Engineer: The target is a DUF1934 domain-containing protein from an unclassified Ligilactobacillus, possibly just one domain of it. The site spans several strands and neighboring loops, and the binder is a 112-residue nanobody.

Target sequence: MAERGIPVNIHIETRHWQDGERDDLTQDVTGHYVQMGDTLYLRYDEQLDNQPPAVVTMRIKADGTVRLSRNHEELQMKLFFAANQRVEATYRTPYGLIPIDTETTNLNVAVNRTPLMGTVAIDYRLYTDGQPLGKYQIRLHFNA

Starting nanobody: EVQLVESGGGLVQAGGSLRLSCVASGIRVYFFLMAWYRQPPGNERDWVATILGGYTSYADSVKGRFTVSRDNAKNTLYLQMNSLEPEDTATYYCWDAYRSIWGQGTLVTVSS

In silico complex, binder last:
Amino acid sequence: MAERGIPVNIHIETRHWQDGERDDLTQDVTGHYVQMGDTLYLRYDEQLDNQPPAVVTMRIKADGTVRLSRNHEELQMKLFFAANQRVEATYRTPYGLIPIDTETTNLNVAVNRTPLMGTVAIDYRLYTDGQPLGKYQIRLHFNA
Amino acid sequence: EVQLVESGGGLVQAGGSLRLSCVASGIRVYFFLMAWYRQPPGNERDWVATILGGYTSYADSVKGRFTVSRDNAKNTLYLQMNSLEPEDTATYYCWDAYRSIWGQGTLVTVSS
């Protein structure tokens, strides 16, 4: 059965930086918007050149928290964002779990139903095995 | 476009050392889970080592002998292989987990 939802265009900018290193990623993809009760879902495929796509799901809950999952073959990353909180994340690999935490410093979501469009802005820090990895930003815009 | 190019393989006697390099373009390797794998002749690829930021981990078979490291200025990963044994003979690949990109590989042959 095909996944239900409203088709949306999604523009995502992800910015990473630490101690003079910087990396920016920009994606323009199509995906689907689903609202189920008080939870919003955005789901899209990240195309990989010679691989099956990675499947990304962003869950935005009524309590203001956001969950981001990215699945590709045996790799699974699950990040949890809650304003001003540091929380254990999961990064599952074939050779074990990578110990990571997220620390959310800014979290804003705005959705308009008519016309259907919205933005998600997340500022956070990652830690690997208790050590800082860097600062990160997600800026996502979608529209039908 | 992300590309990974391995080099540094060759023929080495048992007990010797080699350093492999993986030069990356299209990403800053510091921010992504990067790994070394190896494929012995006639076998499947086996995980060797992982690096993400300052975090590293190793397969049991190489702990204490192999060290993964990174030079951020050159956007290059290294695999220092010491105390090599014939069972280390394989094609070695670097891998970017985020985009699942593999390099072309570099052959290491360890003779007794």
């Amino acid at each position: 059965m095909a996944e239900r939802g409203i088709p949306v265009n999604i523009h995502i900018e992800t910015r990473h930086w630490q101690d003079g290193e910087r990396d920016d990623l920009t994606q323009d993809v199509t995906g689907h918007y689903v609202q189920m009760g008080d939870t919003l879902y955005l789901r899209y495929d990240e195309q990989l050149d010679n691989q099956p796509p990675a499947v990304v799901t962003m869950r935005i809950k009524a309590d203001g928290t956001v969950r981001l999952s990215r699945n590709h073959e045996e790799l699974q990353m699950k990040l949890f964002f809650a304003a001003n909180q540091r929380v254990e994340a999961t990064y599952r690999t074939p050779y074990g779990l990578i110990p990571i935490d997220t620390e959310t410093t800014n979290l804003n979501v705005a959705v308009n139903r008519t016309p259907l469009m919205g933005t998600v802005a997340i500022d956070y820090r990652l830690y690997t095995d208790g050590q800082p990895l860097g600062k990160y930003q997600i800026r996502l815009h979608f529209n039908a | 476009e992300v590309q990974l190019v391995e080099s540094g393989g060759g023929l080495v006697q048992a007990g010797g050392s080699l350093r492999l390099s993986c030069v990356a373009s299209g990403i800053r390797v510091y921010f992504f889970l990067m790994a070394w794998y190896r494929q012995p002749p006639g076998n499947e690829r086996d995980w060797v080592a992982t690096i993400l930021g300052g975090y590293t981990s190793y397969a049991d078979s190489v702990k204490g002998r192999f060290t993964v490291s990174r030079d951020n200025a050159k956007n290059t990963l290294y695999l220092q292989m010491n105390s090599l044994e014939p069972e280390d003979t394989a094609t070695y690949y670097c891998w970017d987990a985020y985009r699942s990109i593999w390099g072309q590989g570099t052959l290491v042959t360890v003779s007794s």

Analyst: All structures and outcomes here come from computation, not from measurement. Numbering is sequential along each chain, with no antibody scheme. Each mutant is compared with the parent, the best design so far.

Engineer: Take Arg28Ile/Tyr98Arg. In CDR1, Arg28 forms a salt bridge with target Glu21. In CDR3, Tyr98 lies against target Leu25 and Arg70, hydrogen-bonds to Glu46, and bonds to Arg70 through its backbone.

Analyst: The calculation strongly disfavors the pair and gives no reliable pose. Isoleucine cannot keep the salt bridge, and the new arginine may be repelled by target Arg70, but their shares cannot be separated.

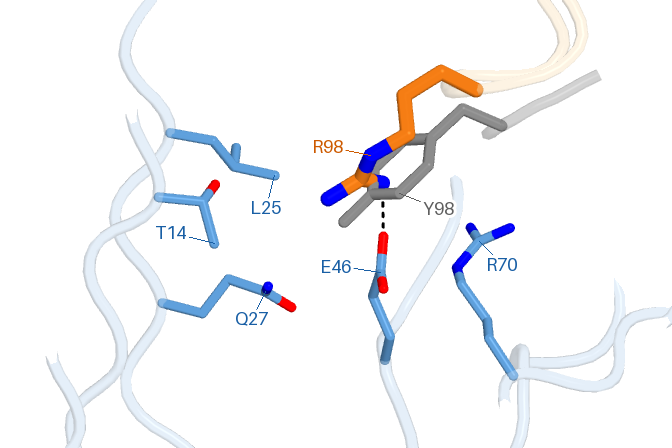
Tyr98Arg near target Leu25, Glu46 and Arg70, with the old side chain gray, the new one orange and target residues blue. Each close-up shows one of several predicted models, with close polar atoms joined by dashes; a bond that most other predictions lack is treated as absent in the text.

Engineer: What about Tyr30Leu/Phe32His in CDR1? Tyr30 touches target Gln18 and Leu133 and hydrogen-bonds to the latter's backbone. Phe32 rests against target His16.

Analyst: This is expected to hurt. The mutant's placement is uncertain, so its contacts cannot say whether the smaller residue at 30, the more polar ring at 32, or both are responsible.

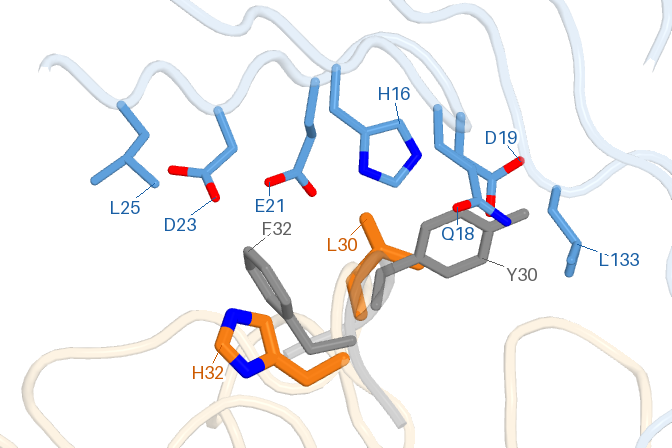
Tyr30Leu/Phe32His with target His16, Gln18, Asp23 and Leu133.

Engineer: In CDR3, the backbone of Ser100 hydrogen-bonds to target Gln51. How does Ser100Lys fare?

Analyst: It is heavily disfavored, with no dependable pose. Lysine could in principle make the same backbone bond, so its length or charge is the likelier problem.

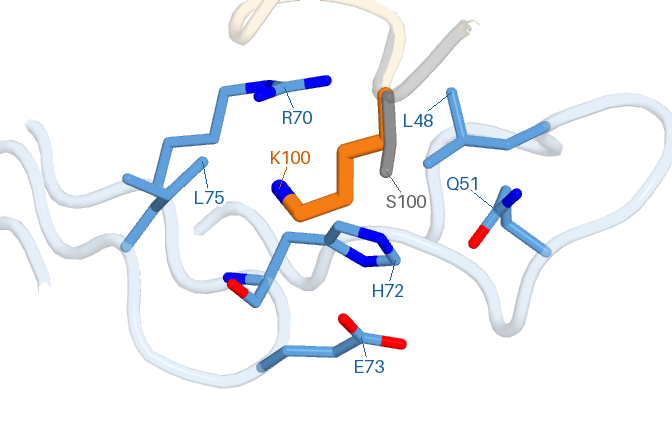
Ser100Lys laid onto the parent's pose, near target Gln51, His72 and Glu73.

Engineer: Leu52 in CDR2 sits against target Thr128 and Leu133. What does Leu52Arg do?

Analyst: The calculation disfavors it. No trustworthy contacts emerge, but a long, charged side chain probably suits this largely nonpolar spot less well than leucine.

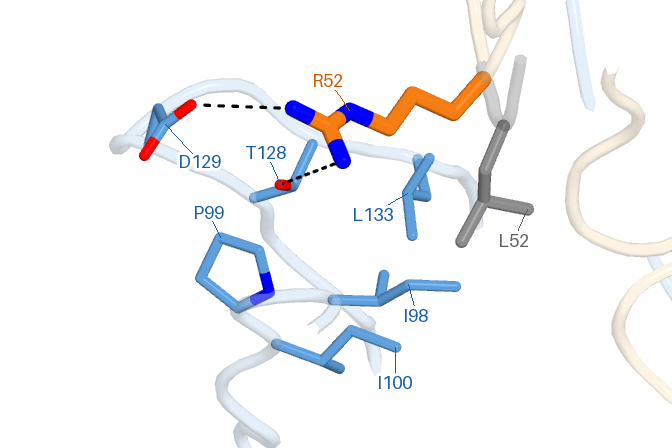
Leu52Arg beside target Ile98, Thr128 and Leu133.

Engineer: And Ile101Thr? That CDR3 isoleucine has no consistent contact with the target.

Analyst: The prediction is essentially unchanged, and the parent stays. Threonine makes no lasting contact either, which may be why the added polarity matters little.

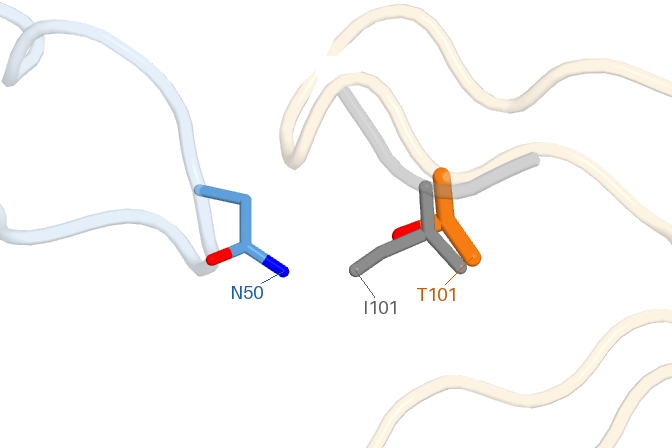
Ile101Thr with target Asn50.

Engineer: Arg28Lys/Arg99Asn changes the salt-bridge partner of target Glu21 and a CDR3 arginine that leans on target Leu48.

Analyst: Together they are expected to hurt badly, and the pose is unresolved. Lysine keeps the charge but changes the reach and geometry, while asparagine lacks arginine's long stem for packing. Either could matter.

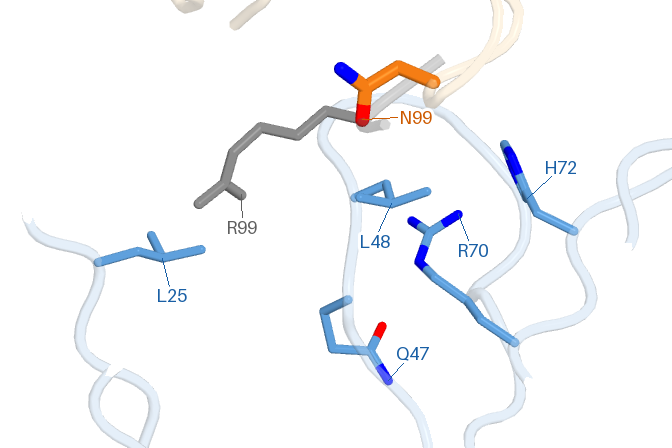
Arg99Asn near target Leu48, Arg70 and His72.

Engineer: Consider Leu52Tyr/Ala97Val. Leu52 contacts target Thr128 and Leu133, while Ala97 in CDR3 only grazes target Leu75 and Tyr91.

Analyst: This mutant is disfavored. Both side chains grow, so crowding is plausible, though without a credible pose it cannot be traced to either position.

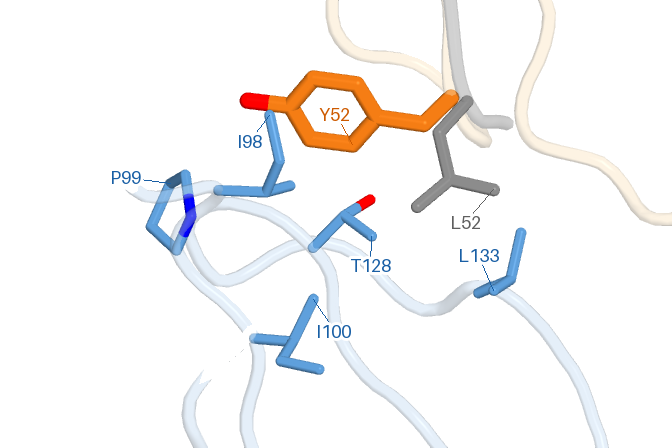
Leu52Tyr laid onto the parent's pose, near target Ile98, Thr128 and Leu133.

Engineer: What happens with Tyr98Val alone? It replaces the side chain that meets target Leu25, Glu46 and Arg70.

Analyst: The calculation strongly disfavors it and cannot place the nanobody with confidence. Valine is short and has no hydroxyl, which suggests that tyrosine's reach, aromatic surface or hydrogen bonding is important here.

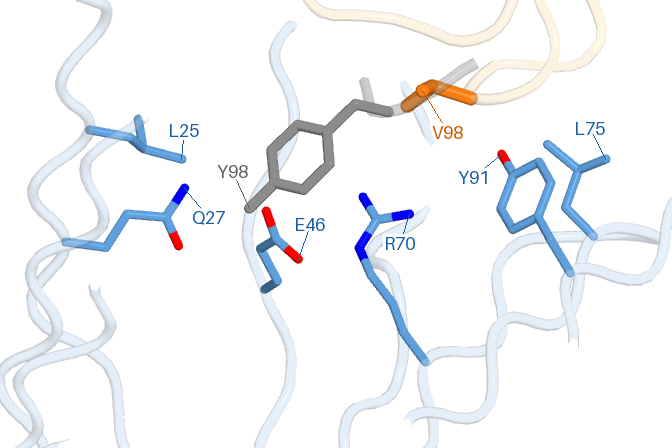
Tyr98Val with target Leu25, Glu46 and Arg70.

Engineer: Back in CDR1, Arg28Gly/Phe32Gln alters the residues facing target Glu21 and His16, respectively.

Analyst: That combination is expected to hurt, and its contacts are uncertain. Losing the salt bridge, removing the ring or loosening the loop with glycine could each contribute.

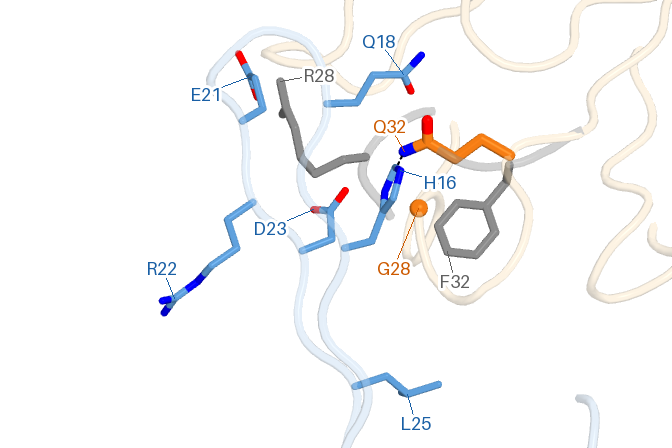
Arg28Gly/Phe32Gln near target His16, Glu21 and Asp23.

Engineer: How about Ile27Lys/Arg99Ile? Ile27 in CDR1 has no regular partner on the target, and Arg99 touches target Leu48.

Analyst: It is disfavored by a wide margin, with no reliable pose. Both mutants that replace Arg99 fare poorly, hinting that its length or charge is useful, but each carries a second mutation. The parent is still the starting design.

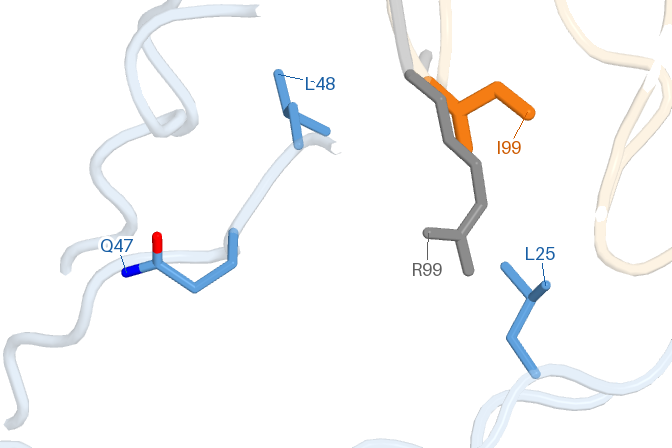
Arg99Ile laid onto the parent's pose, beside target Leu25, Gln47 and Leu48.

Engineer: Then Ser57Lys/Ala97Gly. Ser57 in CDR2 makes no persistent target contact, and Ala97 brushes target Leu75 and Tyr91.

Analyst: The calculation strongly favors this pair, which becomes the parent. Lys57 only skims target Tyr95, while the Gly97 backbone hydrogen-bonds to target Tyr91. Binder Tyr98 gains a hydrogen bond to target Arg70 and packing against Met77, but loses its bond to Glu46. The backbone of binder Arg99 gains a bond to target His72. Glycine may let CDR3 settle more closely, although neither mutation is assessed alone.

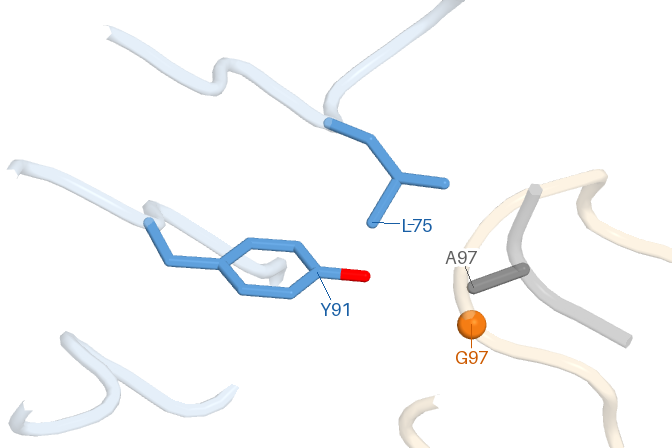
Ala97Gly with target Leu75 and Tyr91.

Engineer: In this parent, Phe32 lies against target His16 and Asp23. What does Phe32Tyr do?

Analyst: It is expected to help and is carried forward. Tyrosine keeps both contacts and adds a hydrogen bond to Asp23, while the backbone of binder Arg28 loses its bond to that residue. The likely gain is a hydroxyl for the carboxylate with the ring left in place.

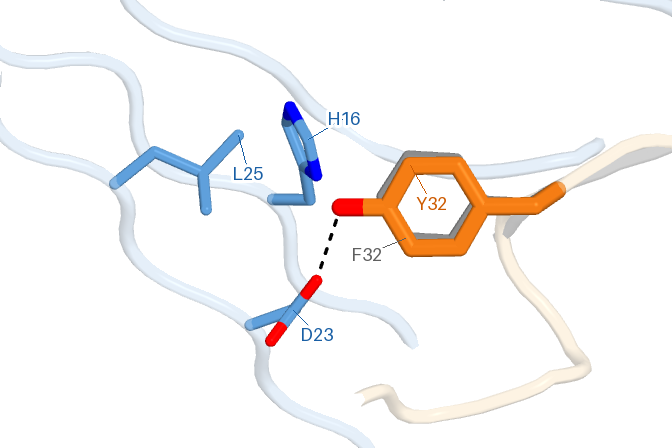
Phe32Tyr near target His16, Asp23 and Leu25.

Engineer: Tyr30Met replaces the residue that touches target Gln18 and Leu133 and bonds to the Leu133 backbone. How does it compare?

Analyst: It is favored and becomes the parent. Met30 gives up Leu133, lies against target Gln18 and Glu21, and hydrogen-bonds through its backbone to Gln18. Binder Arg28 shifts its packing from target Asp23 to Glu21 and bonds to the backbone of target Arg22, and binder Trp95 picks up target Pro94. Binder Phe31 and Tyr32 lose contact with target Trp17 and His16, respectively. Flexible, unbranched methionine may let CDR1 fit better along these strands.

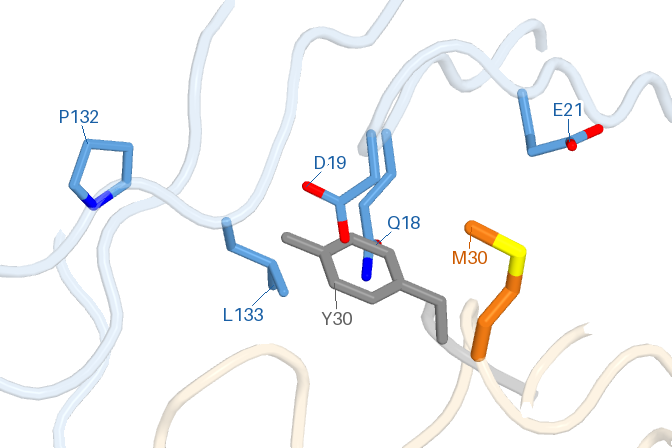
Tyr30Met with target Gln18, Glu21 and Leu133.

Engineer: Leu52 still meets target Thr128 and Leu133. What about Leu52Gln?

Analyst: That is expected to hurt greatly. Glutamine keeps the Leu133 contact but loses Thr128. Taken with the arginine mutant, this suggests that the patch prefers a compact hydrophobic group to a polar tip.

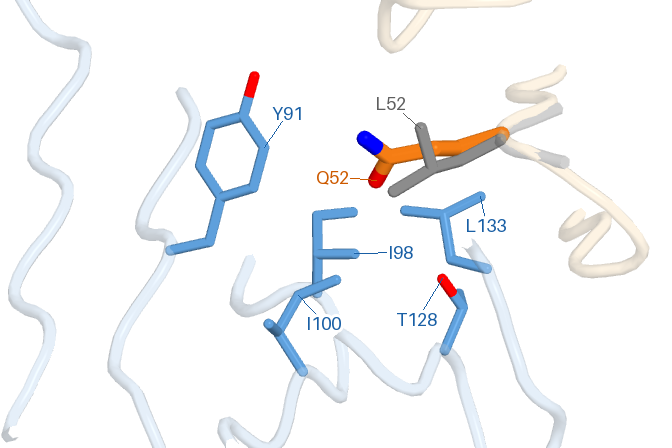
Leu52Gln beside target Ile98, Thr128 and Leu133.

Engineer: Phe31 in CDR1 spreads across target His16, Gln18, Glu21, Arg22 and Asp23. How does Phe31His fare?

Analyst: The calculation strongly disfavors it. Histidine hydrogen-bonds to His16 but packs against only His16 and Asp23. Binder Arg28 also loses its packing with target Glu21 and its bond to Arg22, and binder Met30 loses its bond to Gln18. The phenyl ring probably holds the loop in place in a way that the new hydrogen bond cannot.

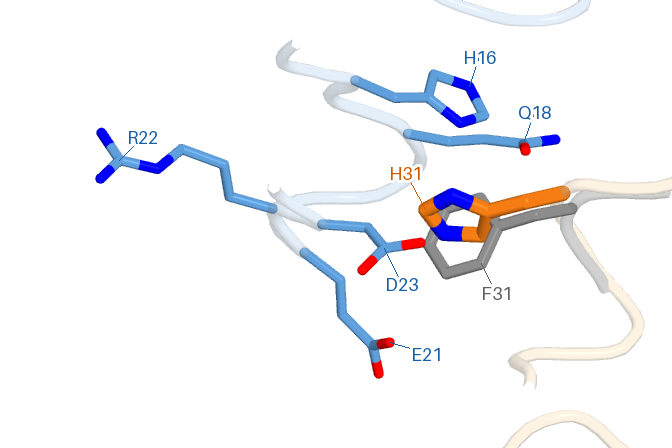
Phe31His among target His16, Gln18, Glu21, Arg22 and Asp23.

Engineer: Leu33Ala shortens a CDR1 side chain that touches target Tyr91 and Ile98.

Analyst: The result is about neutral, so the parent keeps leucine. Alanine retains Tyr91 and loses Ile98, while binder Tyr98 gains packing against target Glu46. The lost contact may be minor, or the gain may offset it.

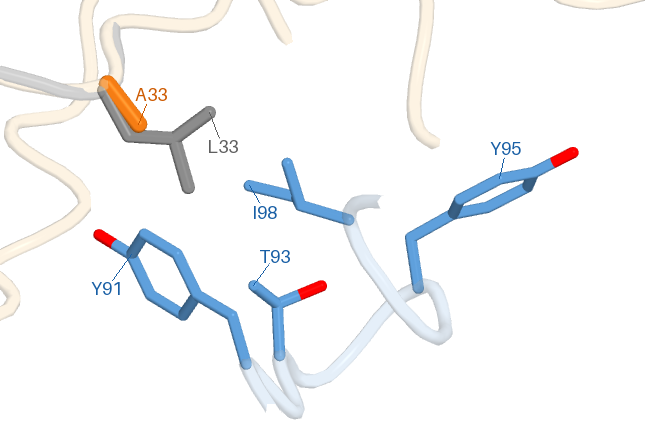
Leu33Ala with target Tyr91 and Ile98.

Engineer: In the current parent, Ser100 hydrogen-bonds to target Glu73. What does Ser100Trp do?

Analyst: It is strongly disfavored. Tryptophan touches target Glu73, Glu74, Leu75 and Pro94, and its backbone bonds to Gln51. The hydrogen bond to Glu73 disappears, binder Arg99 loses its backbone bond to Gln51, and binder Tyr98 trades packing against target Met77 for Glu46. As with lysine, a large residue here may displace CDR3, outweighing the added contact.

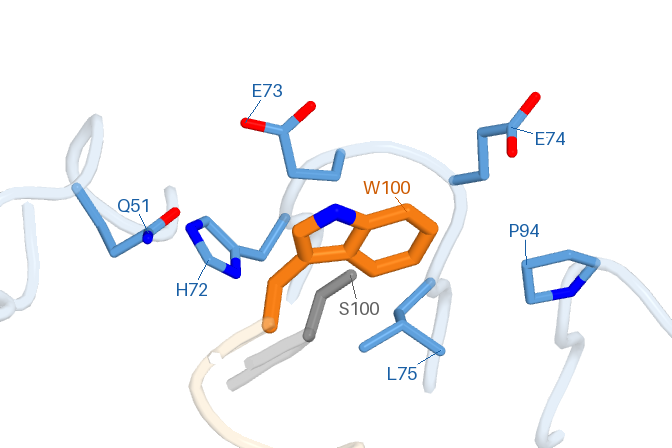
Ser100Trp near target Gln51, Glu73, Leu75 and Pro94.

Engineer: Which design comes out best overall?

Analyst: The one carrying Tyr30Met/Phe32Tyr/Ser57Lys/Ala97Gly. The calculation strongly favors it over the start, and its interface is predicted with confidence.

Final sequence: EVQLVESGGGLVQAGGSLRLSCVASGIRVMFYLMAWYRQPPGNERDWVATILGGYTKYADSVKGRFTVSRDNAKNTLYLQMNSLEPEDTATYYCWDGYRSIWGQGTLVTVSS

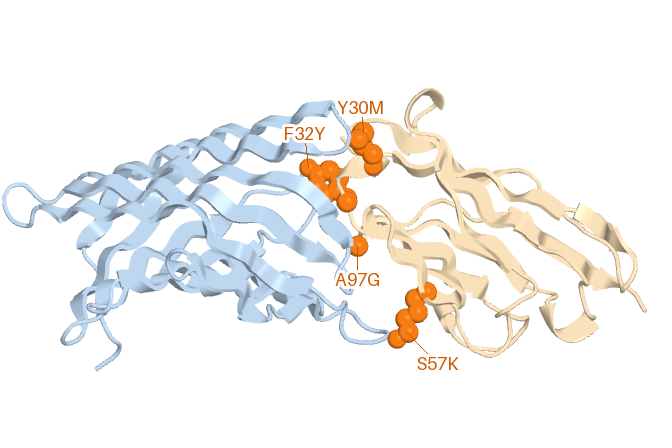
The whole final complex, with the target pale blue, the binder pale orange and side chains that differ from the start as orange spheres.

Engineer: So what does this target want from a binder?

Analyst: In CDR1, the predictions favor flexible methionine at 30, phenylalanine at 31 for broad packing, and tyrosine at 32 to bond with target Asp23. Binder Arg28 pairs with target Glu21, though no mutant isolates its value.

In CDR2, they favor leucine at 52 against target Thr128 and Leu133. Binder Tyr37, Trp47 and Thr50 meet target Tyr95, and binder Tyr55 covers target Ile98 and Pro99, but these positions are never varied.

In CDR3, they favor tyrosine at 98, which in the final model bonds to both target Glu46 and Arg70, and small, polar serine at 100 facing target Glu73. Binder Gly97, favored together with Lys57, contributes a backbone hydrogen bond, and Arg99 also bonds through its backbone.

Alanine at binder position 33 and threonine at 101 appear tolerated. The predictions argue against histidine at 31, polar or charged replacements at 52, losing the tyrosine at 98, and large side chains at 100, even when they touch more of the target.